Antibody Fv mutants against an ArsR/SmtB family transcription factor

The target is an ArsR/SmtB family transcription factor from Candidatus Magnetobacterium casensis.

Target sequence: MKSIGKKIELLRVVAHPVRVKILEELSRGVKCVSDLEKFLEISQPNISQHLTLLRNHDVINYYVDGRLKCYFLVDPIIPDLLELLNREYDEALPAPKCCPVKNNDCKLKNKKE

Starting antibody, heavy and light variable domains, each numbered sequentially along its own chain: VH: QVQLVQSGAEVKKPGASVKVSCKASGYTFTDYLMHWVRQAPGQGLEWIGKISTLLGGTHFNQKFEDRATLTVDRSTSTVYMELSSLRSEDTAVYYCAKDYQDSMEYWGQGTTVTVSS VL: DIQMTQSPSSLSASVGDRVTITCRTSGNVKILVAWYQQKPGKAPKLLIYNNHNLADAVPSRFSGSGSGTDYTLTISSLQPEDFATYYCQHDYYHSVTFGGGTKVEIK

Folding the sequences together gives this model.
Amino acid sequence: MKSIGKKIELLRVVAHPVRVKILEELSRGVKCVSDLEKFLEISQPNISQHLTLLRNHDVINYYVDGRLKCYFLVDPIIPDLLELLNREYDEALPAPKCCPVKNNDCKLKNKKE
Amino acid sequence: QVQLVQSGAEVKKPGASVKVSCKASGYTFTDYLMHWVRQAPGQGLEWIGKISTLLGGTHFNQKFEDRATLTVDRSTSTVYMELSSLRSEDTAVYYCAKDYQDSMEYWGQGTTVTVSS
Amino acid sequence: DIQMTQSPSSLSASVGDRVTITCRTSGNVKILVAWYQQKPGKAPKLLIYNNHNLADAVPSRFSGSGSGTDYTLTISSLQPEDFATYYCQHDYYHSVTFGGGTKVEIK
């Protein structure tokens, strides 16, 4: 189980529009920097700095093929995290109806939903 | 222009600690990792570790993992390297260097640390 | 961890000579190597990154190559200002390693 510090680090390293798009592309397979530039319409220097950050936090890694870095996902939580981020919910969680500390009947009322 | 300006020379006794600073300017500080490298007199380059200036995540050379600490002050664009339990063999010039694609693109001027009894 | 064996440890050459410096890895994996030049009393300077890419403002007489376990820096025509020590470096899964260095002396 990850420490709270590691959980926060993971959330921070994912929390950027470019990095989410990179991770979505890598969920579809191994990519090099030029593939990511093409799919995301973002220049190589900008892409490379995001890849370096993701790699430093063990979210992704690469292997070398000729002159190319071929990036892939490492952290198995990433496909699940991306899927959760894409879920839509119609309603917020129900508000509690009363305070259970001040009302003995409150546990029954909160459970109706 | 990119600049990495390091703190001044230090003289320490064995068993003490040293903390070296590296102030960055001329680029977006949080976009790039910072490396620390040392060089003992007449010797080659030895990598100490690296830190994410954005998030604080670190990796270290196994040799230094139990004695080295890297920290960041984002408000001053400064990285710190602290080495504890100093020995005479820790006498070296200590460099910070800005990462670019797993290489060390720009280097600080170096900080001489002398450990003597 | 992947060790770097850099050779030769020193060499003497004349202005105009072609100089080749080699780094060999201990592992049987492909890596990307950077090359640095260091003059006495100065910080290292990046010459080559990712095996082949020339760093900014580096003369074209410097080139890099490599595959498998053998990685080279070549100076096609040695100049007087190329007297220096040269280091290779790689990052393998956050294990960053420098070679032992090659001192190039002008004859």

Everything said here about binding, structures and rankings alike, comes from computational prediction and not from measurement.

The first mutant carried three mutations, heavy L33K, heavy G57R and light K30S, and it ranked far lower than the incumbent, which at this point was the starting design. In the incumbent, heavy Leu33 in CDR-H1 packed against target Thr52 and Asn56, heavy Gly57 in CDR-H2 made a hydrogen bond from its backbone to target Asn56, and light Lys30 in CDR-L1 lay against target Val64. The mutant could not be placed on the target with any confidence, so its new contacts cannot be read. Putting a charged lysine where a nonpolar leucine had packed may have contributed, but three changes together cannot be untangled. The starting design stayed the incumbent.

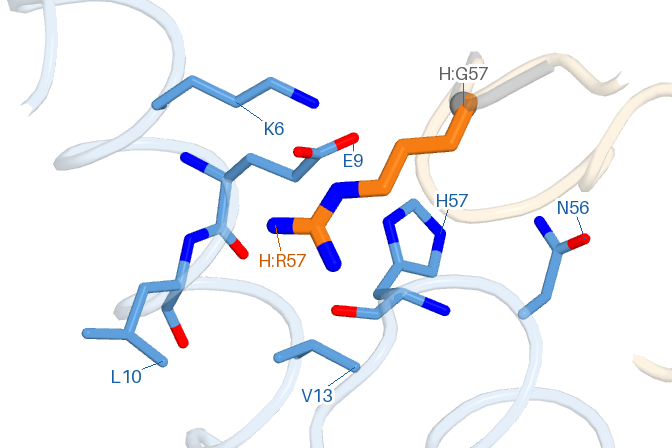
Heavy G57R, laid onto the earlier design's pose, with target Lys6, Glu9, Leu10, Val13, Asn56 and His57; the old side chain is gray, the new one orange and the target's residues blue. Throughout, dashed lines are the polar contacts of just the one model drawn; the discussion ignores those that don't recur across predictions.

Next came a mutant with heavy D31G, heavy S52P and heavy L54Y. It too ranked far lower. Heavy Asp31 in CDR-H1 had hydrogen-bonded to target Gln49 and packed on it, whereas heavy Ser52 and heavy Leu54, both in CDR-H2, made only slight contacts: the serine with target Leu53, Asn56 and His57, the leucine with target Arg19 and Leu53. Glycine has no side chain with which to replace the aspartate's contact, which is a plausible part of the loss. Again the model gave no dependable placement, and the incumbent was unchanged.

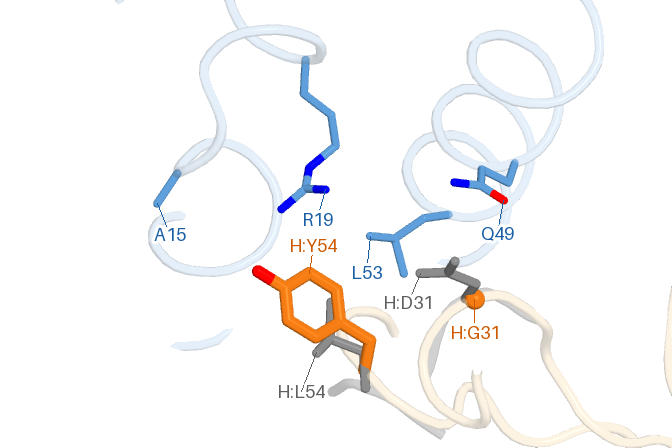
Heavy L54Y and heavy D31G, laid onto the earlier design's pose, with target Ala15, Arg19, Gln49 and Leu53.

Heavy G57Q was then made alone, and the mutant ranked far lower. The glycine it replaced had touched target Asn56 through a backbone hydrogen bond. With glutamine there, the predicted complex was too uncertain to show what became of that bond, so the contacts do not explain the fall. What the result does show is that this single mutation was enough to cause it in the starting design, which remained the incumbent.

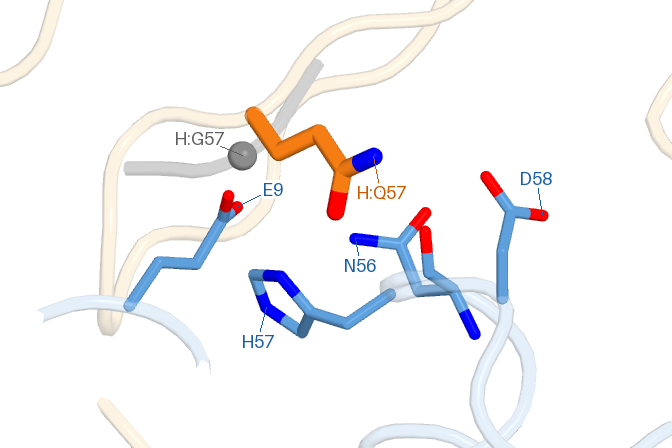
Heavy G57Q with target Glu9, Asn56, His57 and Asp58.

Heavy L33M was also tested by itself. It ranked far lower, even though methionine, like leucine, is nonpolar and of similar size. Heavy Leu33 had packed on target Thr52 and Asn56; no trustworthy arrangement was predicted for the methionine. Perhaps the branched shape of leucine matters here as well as its greasiness. The incumbent kept its leucine.

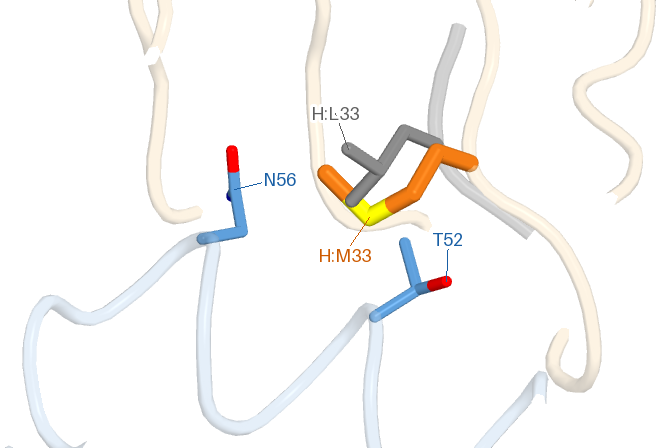
Heavy L33M with target Thr52 and Asn56.

The next mutation, light D91E, lengthened an acidic side chain in CDR-L3 by one carbon. The mutant ranked higher and became the incumbent, so Glu91 was carried forward. Light Asp91 had formed a salt bridge with target Arg55, and light Glu91 formed one too. Elsewhere, heavy Lys50 in CDR-H2 was no longer predicted to sit close to target Arg55. Since two positive charges repel, relief from that pairing may be part of the gain.

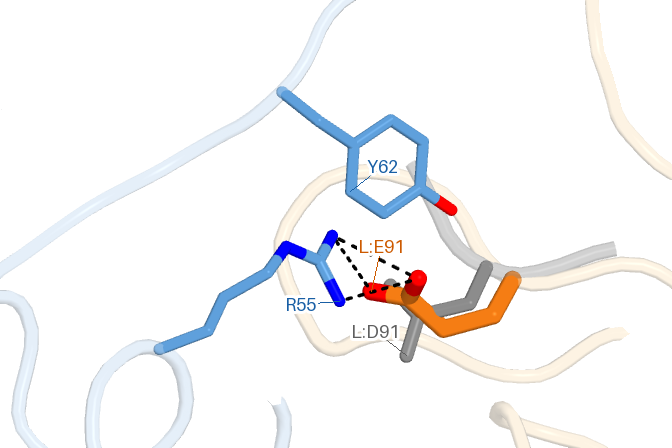
Light D91E with target Arg55 and Tyr62.

On this new background, a mutant combined heavy S52I, heavy Q101L and light L32N, and it ranked far lower. Heavy Ser52 had made only slight contacts with target Leu53, Asn56 and His57. Heavy Gln101 in CDR-H3 had packed on target Ser48, and light Leu32 in CDR-L1 on target Tyr62, Val64 and Lys69. No reliable pose emerged for the mutant. Polar asparagine is a poorer match than leucine for a nonpolar residue such as Val64, which may have hurt, though the other two mutations could be equally to blame. The incumbent stood.

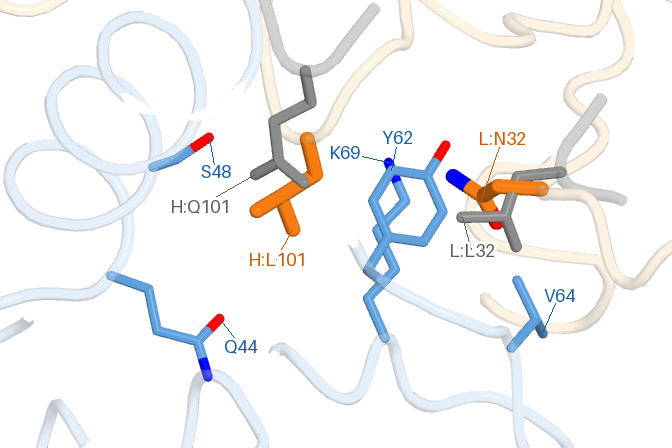
Light L32N and heavy Q101L with target Gln44, Ser48, Tyr62, Val64 and Lys69.

Heavy D31H, a single mutation, ranked far lower, and the incumbent was retained. This time the model did show the new contacts, and they looked the same as before: heavy His31, like heavy Asp31, hydrogen-bonded to target Gln49 and packed on it. The listed contacts therefore do not account for the drop. Aspartate's negative charge was lost, but whether that was the cause is open.

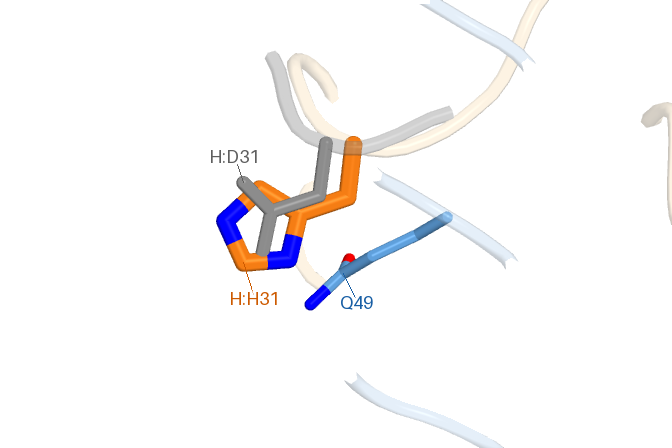
Heavy D31H with target Gln49.

A triple mutant followed, with heavy Y32K, light L32D and light Y93F. It ranked far lower, leaving the incumbent in place. Heavy Lys32 kept both the hydrogen bond and the packing that heavy Tyr32 had made with target Gln49. Light Asp32 gained a hydrogen bond to target Tyr62 and a salt bridge with target Lys69, yet of the leucine's packing on Tyr62, Val64 and Lys69 it kept only the part on Lys69. Light Tyr93 in CDR-L3 had made slight contact with target Arg55 and Asn61, and light Phe93 made none that lasted. Around them, heavy Ser52 gained a hydrogen bond to target His57 and light Asn50 one to target Lys69, while heavy Asp31 stopped packing on target Gln49. A likely inference is that the new polar contacts did not repay the lost nonpolar packing, but the three mutations were not separated.

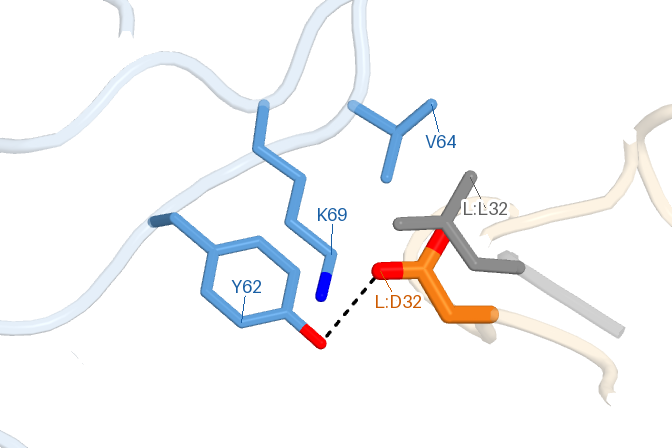
Light L32D with target Tyr62, Val64 and Lys69.

Heavy Q101E and light I31W were paired in the next mutant, which ranked lower than the incumbent and was set aside. On paper it had gained contacts. Heavy Glu101 exchanged the glutamine's packing on target Ser48 for a hydrogen bond to it, and added a salt bridge with target Lys69. Light Ile31 in CDR-L1 had only grazed target Val64; light Trp31 packed on Val64, Gly66 and Arg67 and hydrogen-bonded to the backbone of Gly66. Nothing in these contacts explains the lower rank, a reminder that a longer list of contacts is not the same as a better predicted binder.

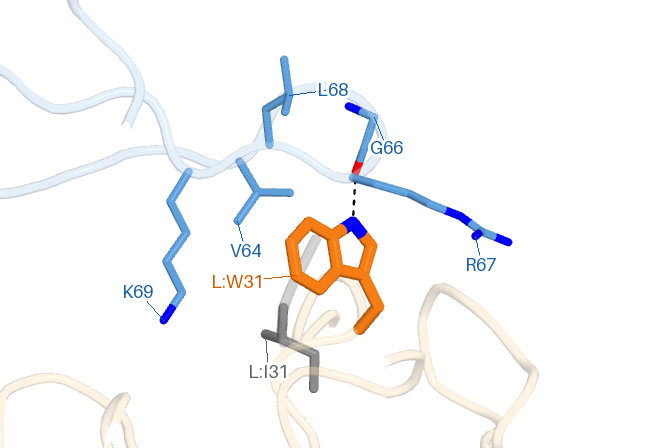
Light I31W with target Val64, Gly66, Arg67, Leu68 and Lys69.

Two light-chain tyrosines, H52Y in CDR-L2 and E91Y in CDR-L3, made up the following mutant. It ranked lower, so both positions reverted. Light Tyr52 still packed on target Arg67, as the histidine had. Light Tyr91 packed on target Arg55 but, being uncharged, could not keep the glutamate's salt bridge, which is the most plausible reason for the decline. Light His94 also lost its packing on Arg55, and heavy Arg74, a framework residue, came close to the like-charged target Arg12. Heavy Ser52 gained a hydrogen bond to target His57.

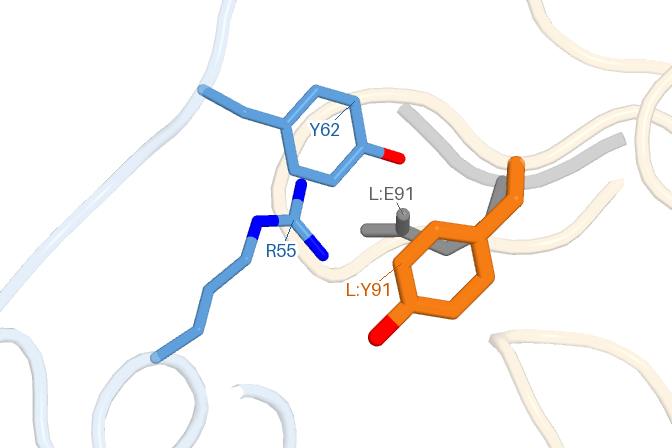
Light E91Y with target Arg55 and Tyr62.

With heavy Y100F and light K30P, the mutant ranked level with the incumbent and was not adopted. Heavy Tyr100 in CDR-H3 had only brushed target Pro45, and heavy Phe100 had no lasting contact. Light Pro30 packed on target Val64 just as light Lys30 had. Heavy Lys50 again lay near target Arg55, a like-charge pairing. With so little altered at the mutated positions, an unchanged rank is unsurprising.

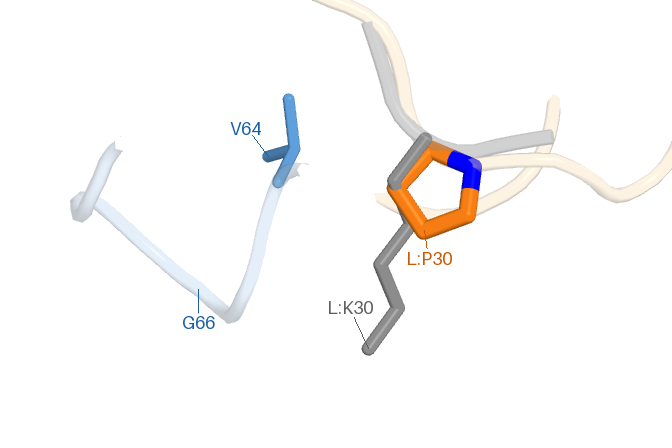
Light K30P with target Val64 and Gly66.

Light H52D, made alone, also came out level, and the incumbent kept its histidine. Light Asp52 formed a salt bridge with target Arg67 in place of the histidine's packing, and light Leu32 now packed on Arg67 as well. Against this, heavy Lys50 once more approached target Arg55. That repulsion may have offset the new attraction.

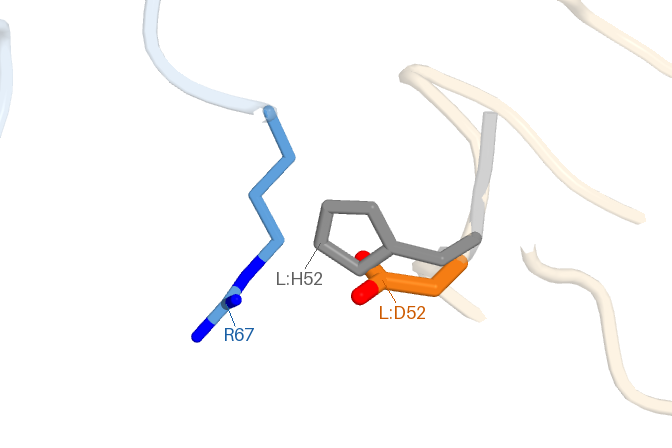
Light H52D with target Arg67.

Heavy L33F and heavy S52R were tried together, and the mutant ranked far lower. The incumbent's heavy Leu33 packed on target Thr52 and Asn56, with heavy Ser52 lightly touching Leu53, Asn56 and His57. Neither replacement could be positioned with confidence. Both are much bulkier than what they replaced, so crowding is a reasonable suspicion, though the pair cannot be divided. The incumbent continued.

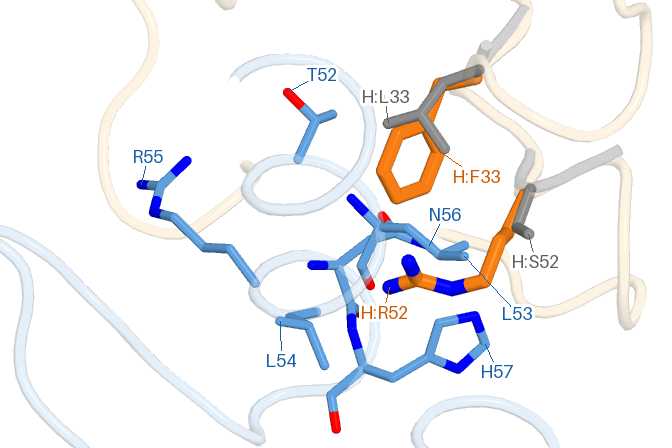
Heavy S52R and heavy L33F, laid onto the earlier design's pose, with target Thr52, Leu53, Leu54, Arg55, Asn56 and His57.

Heavy L55V was next, joined by a second appearance of light I31W. This mutant ranked higher and became the incumbent, carrying both mutations forward. In CDR-H2, heavy Leu55 had packed on target Arg12, Val13 and His57; the smaller heavy Val55 kept Arg12 and Val13, and exchanged His57 for Glu9. Light Trp31 had no steady contact here, unlike in its earlier pairing. Heavy Arg74 moved near target Arg12, which should not help. Valine may simply fit better beside Val13, but the gain belongs to the pair.

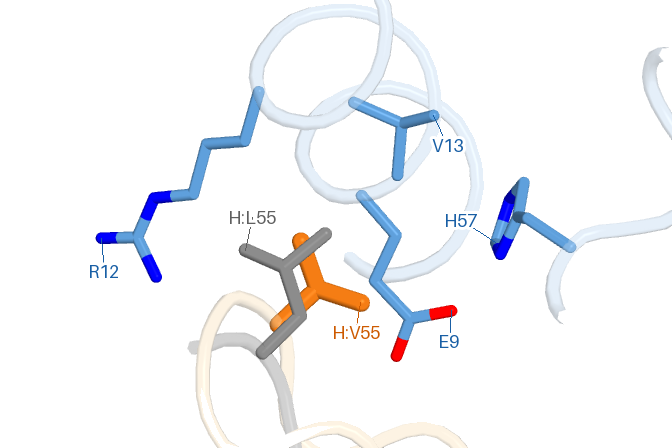
Heavy L55V with target Glu9, Arg12, Val13 and His57.

Three mutations came next: heavy G57K, light K30Q and light Y93Q. The mutant ranked higher and took over as the incumbent, with all three kept. Heavy Gly57 had by now only slight contact with target Asn56, and heavy Lys57 packed on target His57. Light Gln30 held the packing on target Val64, while light Gln93 kept a faint touch on Arg55 and lost the one on Asn61. Heavy His59 in CDR-H2 gave up a hydrogen bond to the backbone of target Asn56 but gained one to its side chain, along with packing. Heavy Asp102 in CDR-H3 lost its salt bridge with target Lys69. The long lysine side chain offers reach that glycine lacks, which may have helped, but no single mutation can be credited.

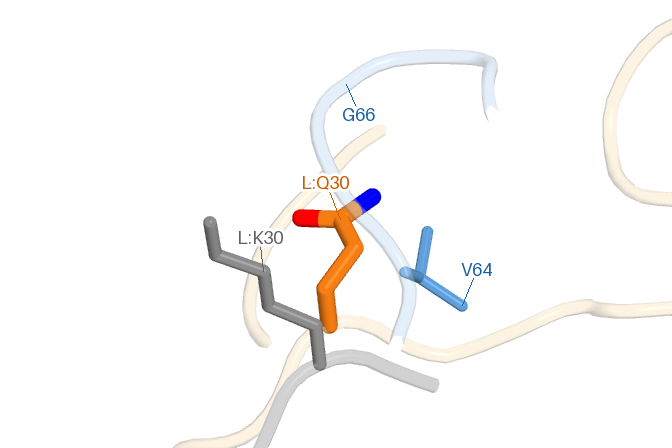
Light K30Q with target Val64 and Gly66.

Heavy L33H, heavy Q101D and light L32I formed another triple mutant, which ranked far lower and left the incumbent in place. Heavy His33 kept packing on target Asn56 but not Thr52. Heavy Asp101 exchanged contact with target Ser48 for a salt bridge with Lys69, and light Ile32 repeated the leucine's contacts with Tyr62, Val64 and Lys69. Heavy Lys50 gained a hydrogen bond to target Asn56, heavy Ser52 one to His57, and heavy Leu54 packing on Leu53. The losses were heavy Asp31's hydrogen bond to Gln49, heavy Val55's packing on Val13 and heavy His59's hydrogen bond to Asn56. Replacing nonpolar leucine with more polar histidine at heavy 33 is a likely contributor, not a proven one.

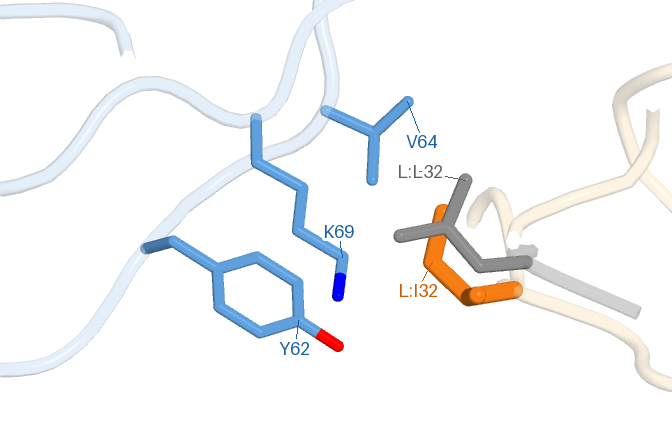
Light L32I with target Tyr62, Val64 and Lys69.

Heavy T30S and heavy L54E were then combined, and the mutant ranked lower, so the incumbent was kept. Heavy Thr30 in CDR-H1 had barely met target Leu53, and heavy Ser30 did not hold even that. Heavy Leu54 had slight contact with target Arg12, Val13 and Arg19, while heavy Glu54 formed a salt bridge with Arg19. Light His94 also gained packing on target Asp58. The contacts do not explain why the mutant fell.

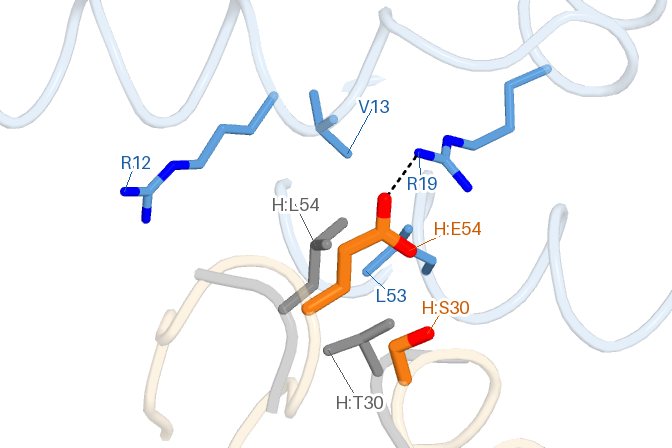
Heavy L54E and heavy T30S with target Arg12, Val13, Arg19 and Leu53.

The best design overall was therefore the incumbent that combined heavy L55V and G57K with light K30Q, I31W, D91E and Y93Q. It ranked far higher than the starting design, and its predicted interface is moderately confident.

Best design, heavy and light variable domains: VH: QVQLVQSGAEVKKPGASVKVSCKASGYTFTDYLMHWVRQAPGQGLEWIGKISTLVGKTHFNQKFEDRATLTVDRSTSTVYMELSSLRSEDTAVYYCAKDYQDSMEYWGQGTTVTVSS VL: DIQMTQSPSSLSASVGDRVTITCRTSGNVQWLVAWYQQKPGKAPKLLIYNNHNLADAVPSRFSGSGSGTDYTLTISSLQPEDFATYYCQHEYQHSVTFGGGTKVEIK

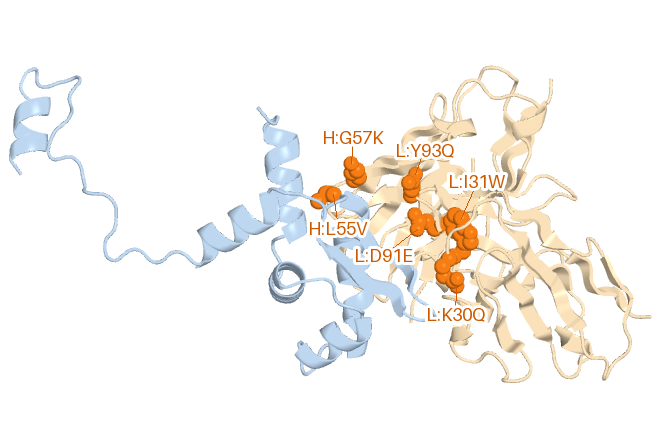
The whole final complex, with the target pale blue, the binder pale orange and the side chains that differ from the start shown as orange spheres.

What do the predictions favor against this target? At heavy 33, they favor leucine against Thr52 and Asn56: methionine alone ranked far lower, and lysine, phenylalanine and histidine did so in company. At heavy 31, aspartate facing Gln49 is the safer choice, since histidine alone ranked far lower. Heavy Tyr32 shares that glutamine, but was only ever changed alongside other residues.

At light 91, an acid suits target Arg55, with glutamate preferred to aspartate; tyrosine, tested beside another mutation, ranked lower. Light 32 appears to want a nonpolar side chain against Val64, and leucine is the one to keep, although its replacements were never tested alone. Light 52 is more forgiving, with histidine and aspartate ranking level opposite Arg67.

In CDR-H2, a small nonpolar valine at heavy 55 and a lysine at heavy 57 belong to the best design, but each arrived with other mutations. Heavy 57 needs particular care, because glutamine alone ranked far lower in the starting design.

The target's side of the interface is rich in arginine and lysine, so it makes sense to avoid placing further positive charge near Arg55 or Arg12. Yet adding acids is no sure remedy: mutants that gained salt bridges through heavy 54, heavy 101 or light 32 all ranked lower, each with other mutations present. The predictions favor keeping the well-packed leucines and the acid opposite Arg55, and testing new charges one at a time.